Reading a nanobody interface on a YdhG-like protein

A tyrosine on one of the target's strands, with its broad ring and polar hydroxyl, is the landmark of this binding site. The target is a YdhG-like domain-containing protein from Campylobacterota, possibly a single domain of it, and the binder is a nanobody. All structures and outcomes here come from a prediction model rather than measurement, so real binding may differ.

Target sequence: MQYDLDMKGEFSDIFKKIRDILLSYPEIKELKNAKQTSYSDKYGVIIMMRPKGKHYVLAFGKGYKLADKYPVLGGSGKIVRHLYFKSADEVDEQLIRELIEESFVLGMEAYELKKLRCSLKVNYLKS

Starting nanobody: QVQLQESGGGLVQAGGSLRLSCAASGSFSSIHSMGWYRQAPGKLRELVAAIYSDGSTNYADSVKGRFTISRDNAKNTVYLQMNSLKAEDTAVYYCNAYVFQGSRLLEYWGQGTQVTVSS

Numbering is sequential along each chain, not by an antibody scheme. The landmark is target Y84, flanked by H55 and L83 on strands, a loop from P71 to G75, and a largely acidic stretch from D89 to L95.

In the starting nanobody, CDR1 residue H32 lies against target V72, L83 and Y84, while S30 hydrogen-bonds to target E90. CDR2 gathers around Y84, with binder Y52 also resting on the target loop. In CDR3, Y98 covers target P71 and V72, and F100, R104 and L105 meet the acidic stretch. Each variant is compared with the parent sequence, meaning the best design so far. Substitutions always refer to the binder.

With D54N/S56F in CDR2, predicted binding is much weaker. In the parent, D54 forms a salt bridge with target K52 and lies against H55 and Y84, and S56 hydrogen-bonds to Y84. Asparagine removes the charge, and phenylalanine replaces a small hydroxyl with a large ring. Either could matter, but the model cannot place this variant reliably, so its contacts are unknown.

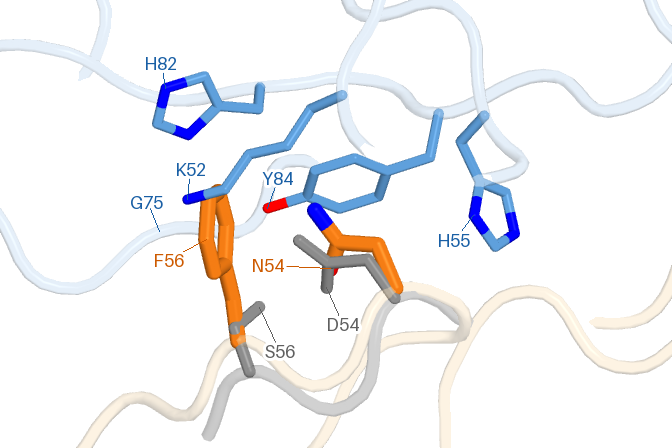
D54N/S56F near target K52, H55 and Y84, with old side chains in gray, new ones in orange and target residues in blue. Throughout, dashed lines are the polar contacts of just the one model drawn; the text counts only contacts that most of the models share.

S53N/Y98L/S103I also makes predicted binding much weaker. Binder S53 had a hydrogen bond to target H55, Y98 covered P71 and V72, and S103 only grazed D89, V91 and D92. Leucine offers less flat surface than tyrosine, and isoleucine brings a greasy branch toward acidic groups. With no trustworthy arrangement to inspect, these remain possible reasons.

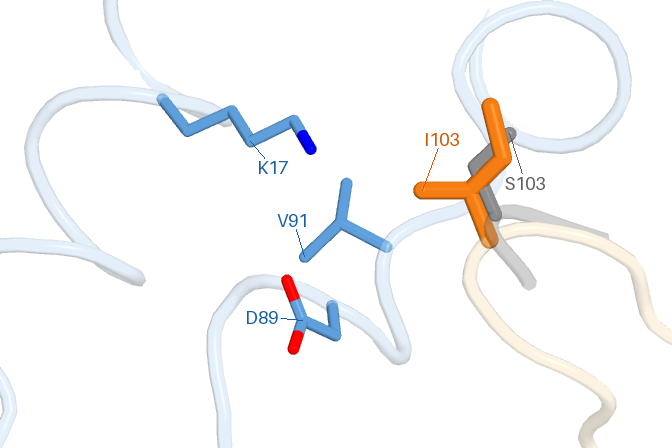
S103I with target K17, D89 and V91.

For D54E/L105V, predicted binding is stronger. The longer E54 stays against target H55 and Y84 and gains a hydrogen bond to Y84, though the salt bridge to K52 disappears. In CDR3, V105 gives up leucine's contact with target V72 but keeps L95 and the hydrogen bond to D92. That bond comes from the binder's backbone, so it can survive a change of side chain. Neither substitution can take the credit alone, and both enter the parent sequence.

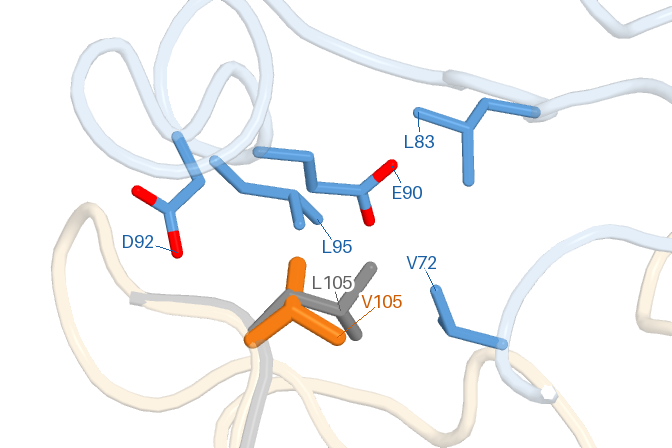
L105V with target V72, D92 and L95.

Predicted binding becomes much weaker with Y52I/E54A. Binder Y52 lay across target L73 and G74 and hydrogen-bonded to the L73 backbone. Isoleucine has neither the ring nor the hydroxyl, and alanine lacks E54's reach toward H55 and Y84. No dependable complex emerges, plausibly because CDR2 loses both supports at once.

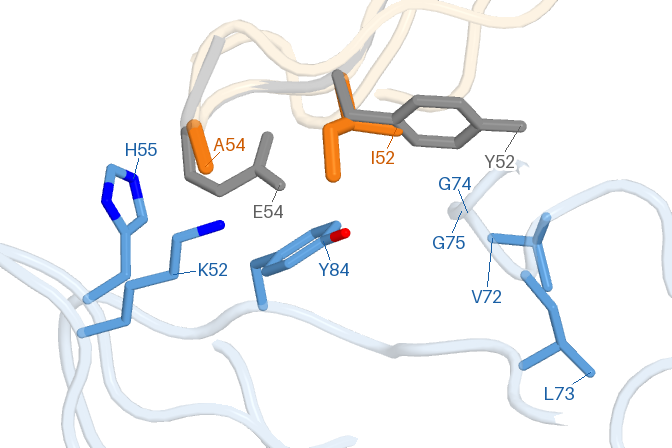
Y52I/E54A laid onto the parent's pose, with target H55, L73, G74 and Y84.

The variant S30G/F100H/V105A gives much weaker predicted binding. Glycine removes the hydroxyl that bonded to target E90, histidine makes the ring resting on E90 smaller and more polar, and alanine shortens the side chain that reached L95. The binder's placement is uncertain, so the loss cannot be traced to any one of them.

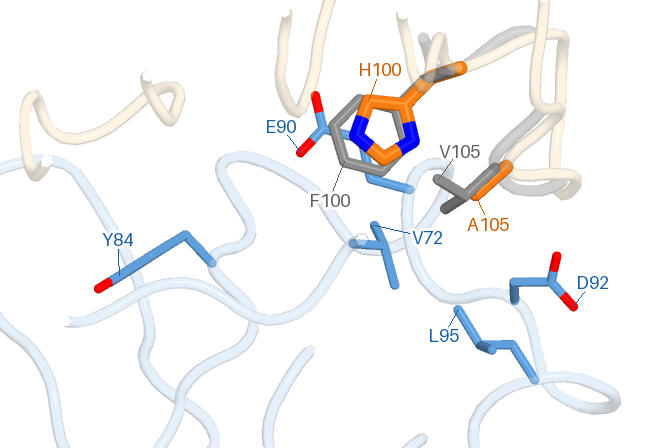
V105A and F100H with target E90, D92 and L95.

With E54S/S103Y, binding is again predicted to be much weaker, and the model settles on no convincing position. Serine may be too short to reproduce E54's contacts with target H55 and Y84. Tyrosine adds considerable bulk where S103 only skimmed the acidic stretch, and light contact does not guarantee spare room.

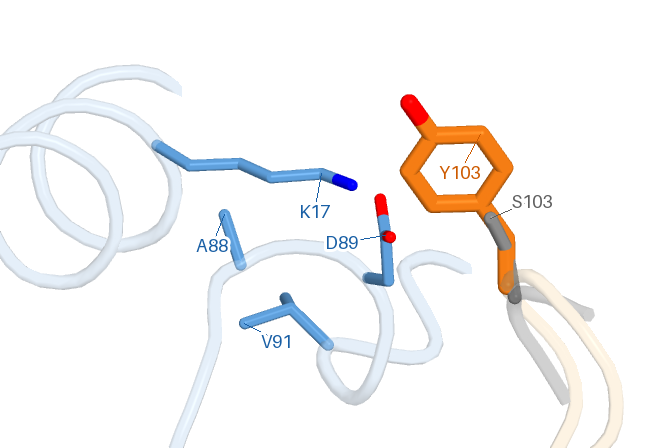
S103Y with target A88, D89 and V91.

S53H/G102R leaves predicted binding weaker. In the current parent, S53 only brushes target H55 and Y84, whereas H53 lies against Y84 and hydrogen-bonds to its backbone. In CDR3, G102 was at the fringe of target D89, but R102 finds no lasting partner despite its opposite charge. The contacts do not explain the decline, although replacing glycine may restrict the loop's shape.

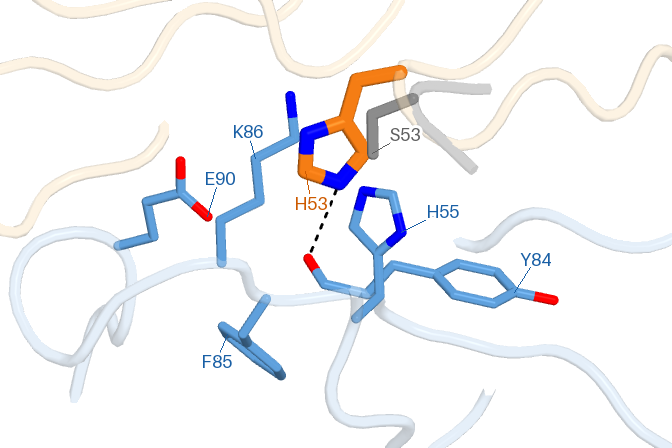
S53H with target H55, Y84 and F85.

Much weaker predicted binding follows Y52Q/R104S. Glutamine can form hydrogen bonds but lacks the aromatic face that Y52 presented to target L73 and G74. Serine cannot make R104's salt bridge to target D92. Contacts at separate ends of the site are at stake, and the resulting complex is too uncertain to read.

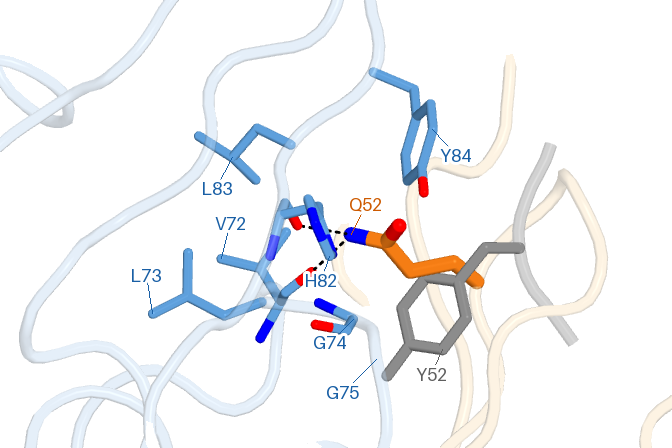
Y52Q with target L73, G74 and Y84.

For Y52R/S103T/R104K, predicted binding is much weaker as well. Arginine puts a flexible, charged chain where a ring met the uncharged target loop, and threonine adds a branch at position 103. Lysine preserves the charge that paired with target D92, though not arginine's forked hydrogen-bonding tip. Without a reliable model of the complex, this says little about lysine alone.

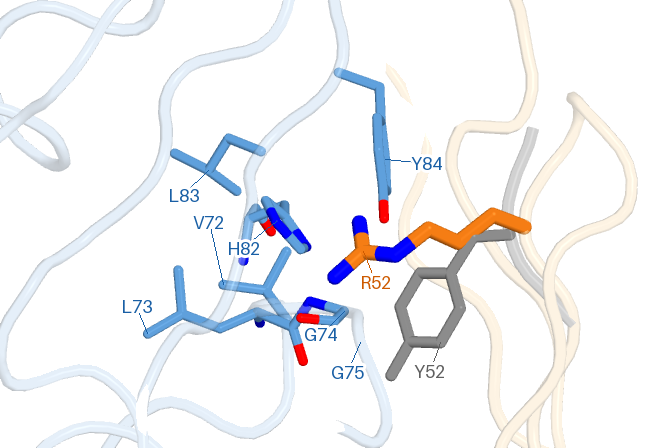
Y52R laid onto the parent's pose, with target L73, G74 and Y84.

Y52H/S56A/F100V results in much weaker predicted binding, with no clear docking arrangement. Histidine keeps a ring at binder position 52, but a smaller one with less reach toward target L73 and G74. Valine removes the ring that rested on target E90. S56 was by now only grazing Y84, so the aromatic changes seem the likelier causes.

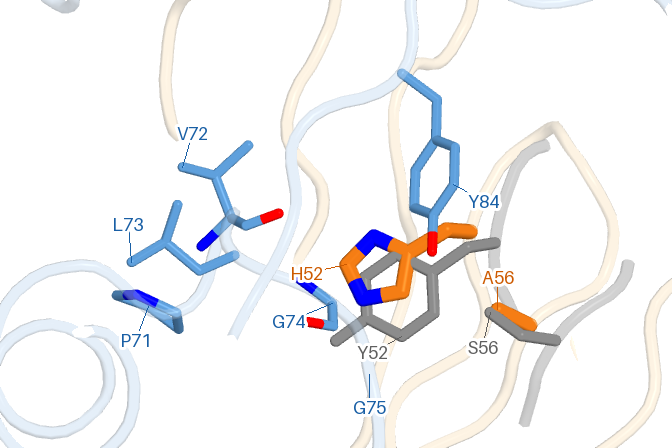
Y52H/S56A with target L73, G74 and Y84.

With Y52W/Y98S, predicted binding is weaker. W52 still covers target L73 and G74, also meets Y84, and hydrogen-bonds to the backbone of V72 instead of L73. Binder E54 gains a salt bridge to target K52. However, S98 touches V72 without covering P71 as tyrosine did. Tryptophan is the only replacement at position 52 to retain a readable interface, which suggests that a large ring suits this loop. The lost cover over P71 may account for the decline.

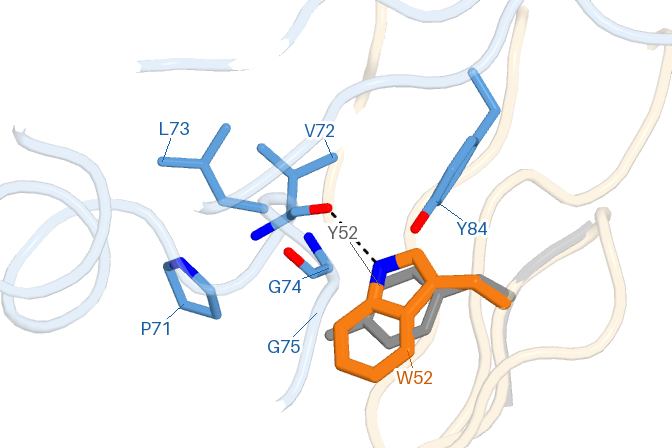
Y52W with target V72, L73, G74 and Y84.

Predicted binding is much weaker for H32I/F100R/R104N. Binder H32 lay against target V72 and L83 and hydrogen-bonded to the V72 backbone, which isoleucine's side chain cannot do. Asparagine removes the charge facing D92. Arginine at position 100 might seem a match for target E90, but it sacrifices the ring, and the combination yields no credible placement.

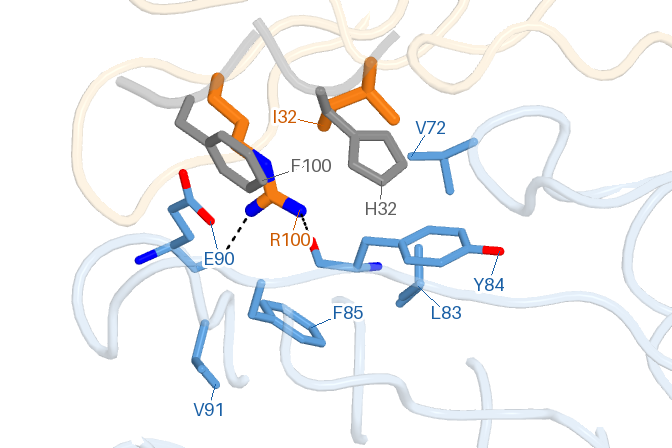
F100R and H32I with target V72, L83 and E90.

For H32Y/E54D/S103G, predicted binding is much stronger. Y32 keeps target V72 and L83, extends to F85, and hydrogen-bonds to the backbone of E90 in place of V72. D54, the starting residue restored, stays against H55 and Y84 without E54's hydrogen bond. G103 only skims D92, but nearby binder F100 now spreads from target E90 onto D89, V91 and D92.

Binder S30 loses its hydrogen bond to E90, and Y52 loses its bond to L73, so these appear dispensable. Tyrosine may fill the hydrophobic patch better while glycine lets CDR3 settle closer, but their effects are not separated. All three substitutions pass into the parent sequence.

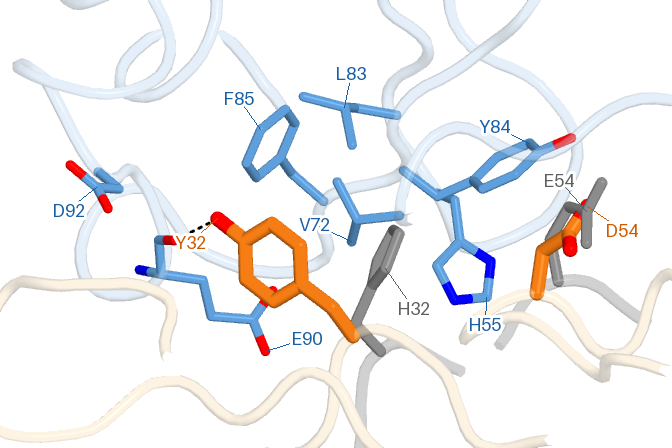
H32Y/E54D with target H55, V72, L83, Y84, F85 and E90.

Y32I/D54P/N58Q makes predicted binding much weaker. I32 only grazes target V72, giving up L83, F85 and the bond to E90. P54 still meets H55 and Y84, and Q58, like N58, hardly reaches G75. Elsewhere, binder F100 withdraws from V91 and D92, and Y52 leaves Y84. Binder S30, Y52 and S53 gain hydrogen bonds to target E90, the P71 backbone and H55, respectively. These apparently cannot make up for the lost packing.

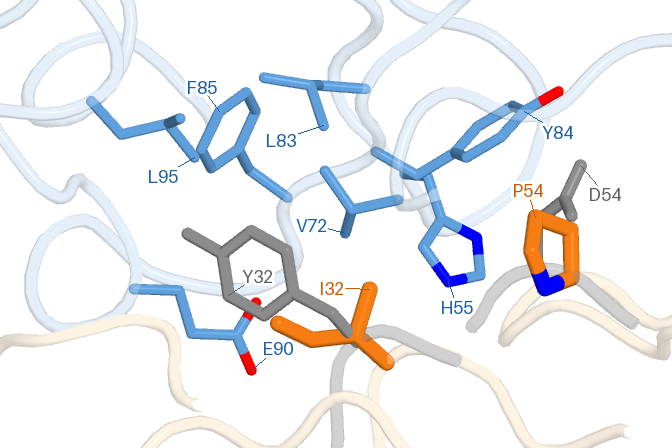
Y32I/D54P with target H55, V72, L83, Y84 and F85.

With S56P/Y98F/R104Y, binding is predicted to be much weaker. P56 sits more closely against target Y84, F98 keeps P71 and V72, and binder S30 regains its bond to E90. The clearest loss is at position 104. Arginine had a salt bridge to target D92 and a hydrogen bond to Q94, whereas tyrosine merely rests on D92. This is the likeliest cause, though proline may also strain CDR2.

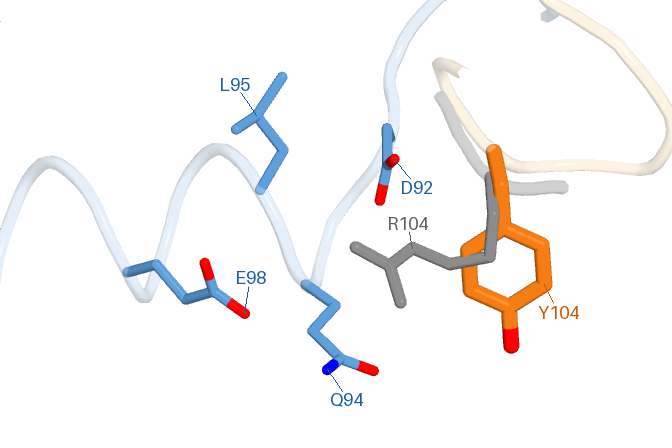
R104Y with target D92, Q94 and L95.

The best design overall differs from the start by H32Y/S103G/L105V. Its predicted binding is much stronger than the starting nanobody's, and the model is moderately confident of the interface.

Final nanobody: QVQLQESGGGLVQAGGSLRLSCAASGSFSSIYSMGWYRQAPGKLRELVAAIYSDGSTNYADSVKGRFTISRDNAKNTVYLQMNSLKAEDTAVYYCNAYVFQGGRVLEYWGQGTQVTVSS

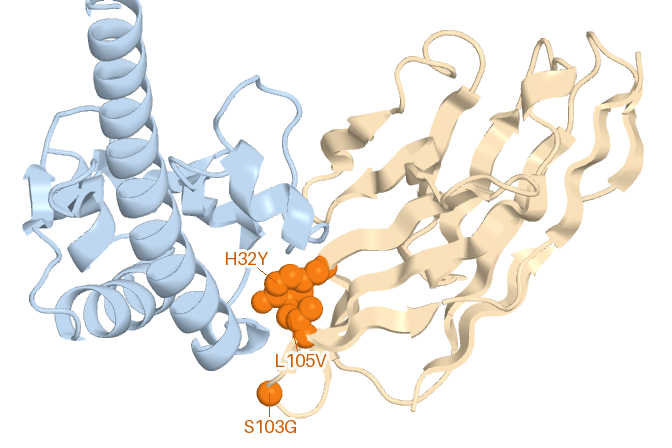
The whole final complex, with the target in pale blue, the binder in pale orange and side chains that differ from the start as orange spheres.

For this target, the predictions favor aromatic binder side chains across the site. Tyrosine at 32 spans target V72, L83 and F85 and reaches the E90 backbone. Tyrosine at 52 covers L73, G74 and Y84, tyrosine at 98 covers P71 and V72, and phenylalanine at 100 lies along D89 to D92. The predictions also favor aspartate or glutamate at binder position 54 beside target H55 and Y84, arginine at 104 for D92 and Q94, and valine at 105 against L95, with its backbone bonded to D92.

They disfavor shrinking those rings, adding bulk at position 103, where the best design has glycine, replacing R104, or giving up close packing for extra hydrogen bonds. Because every variant combines substitutions, these preferences are inferred from patterns rather than established one position at a time.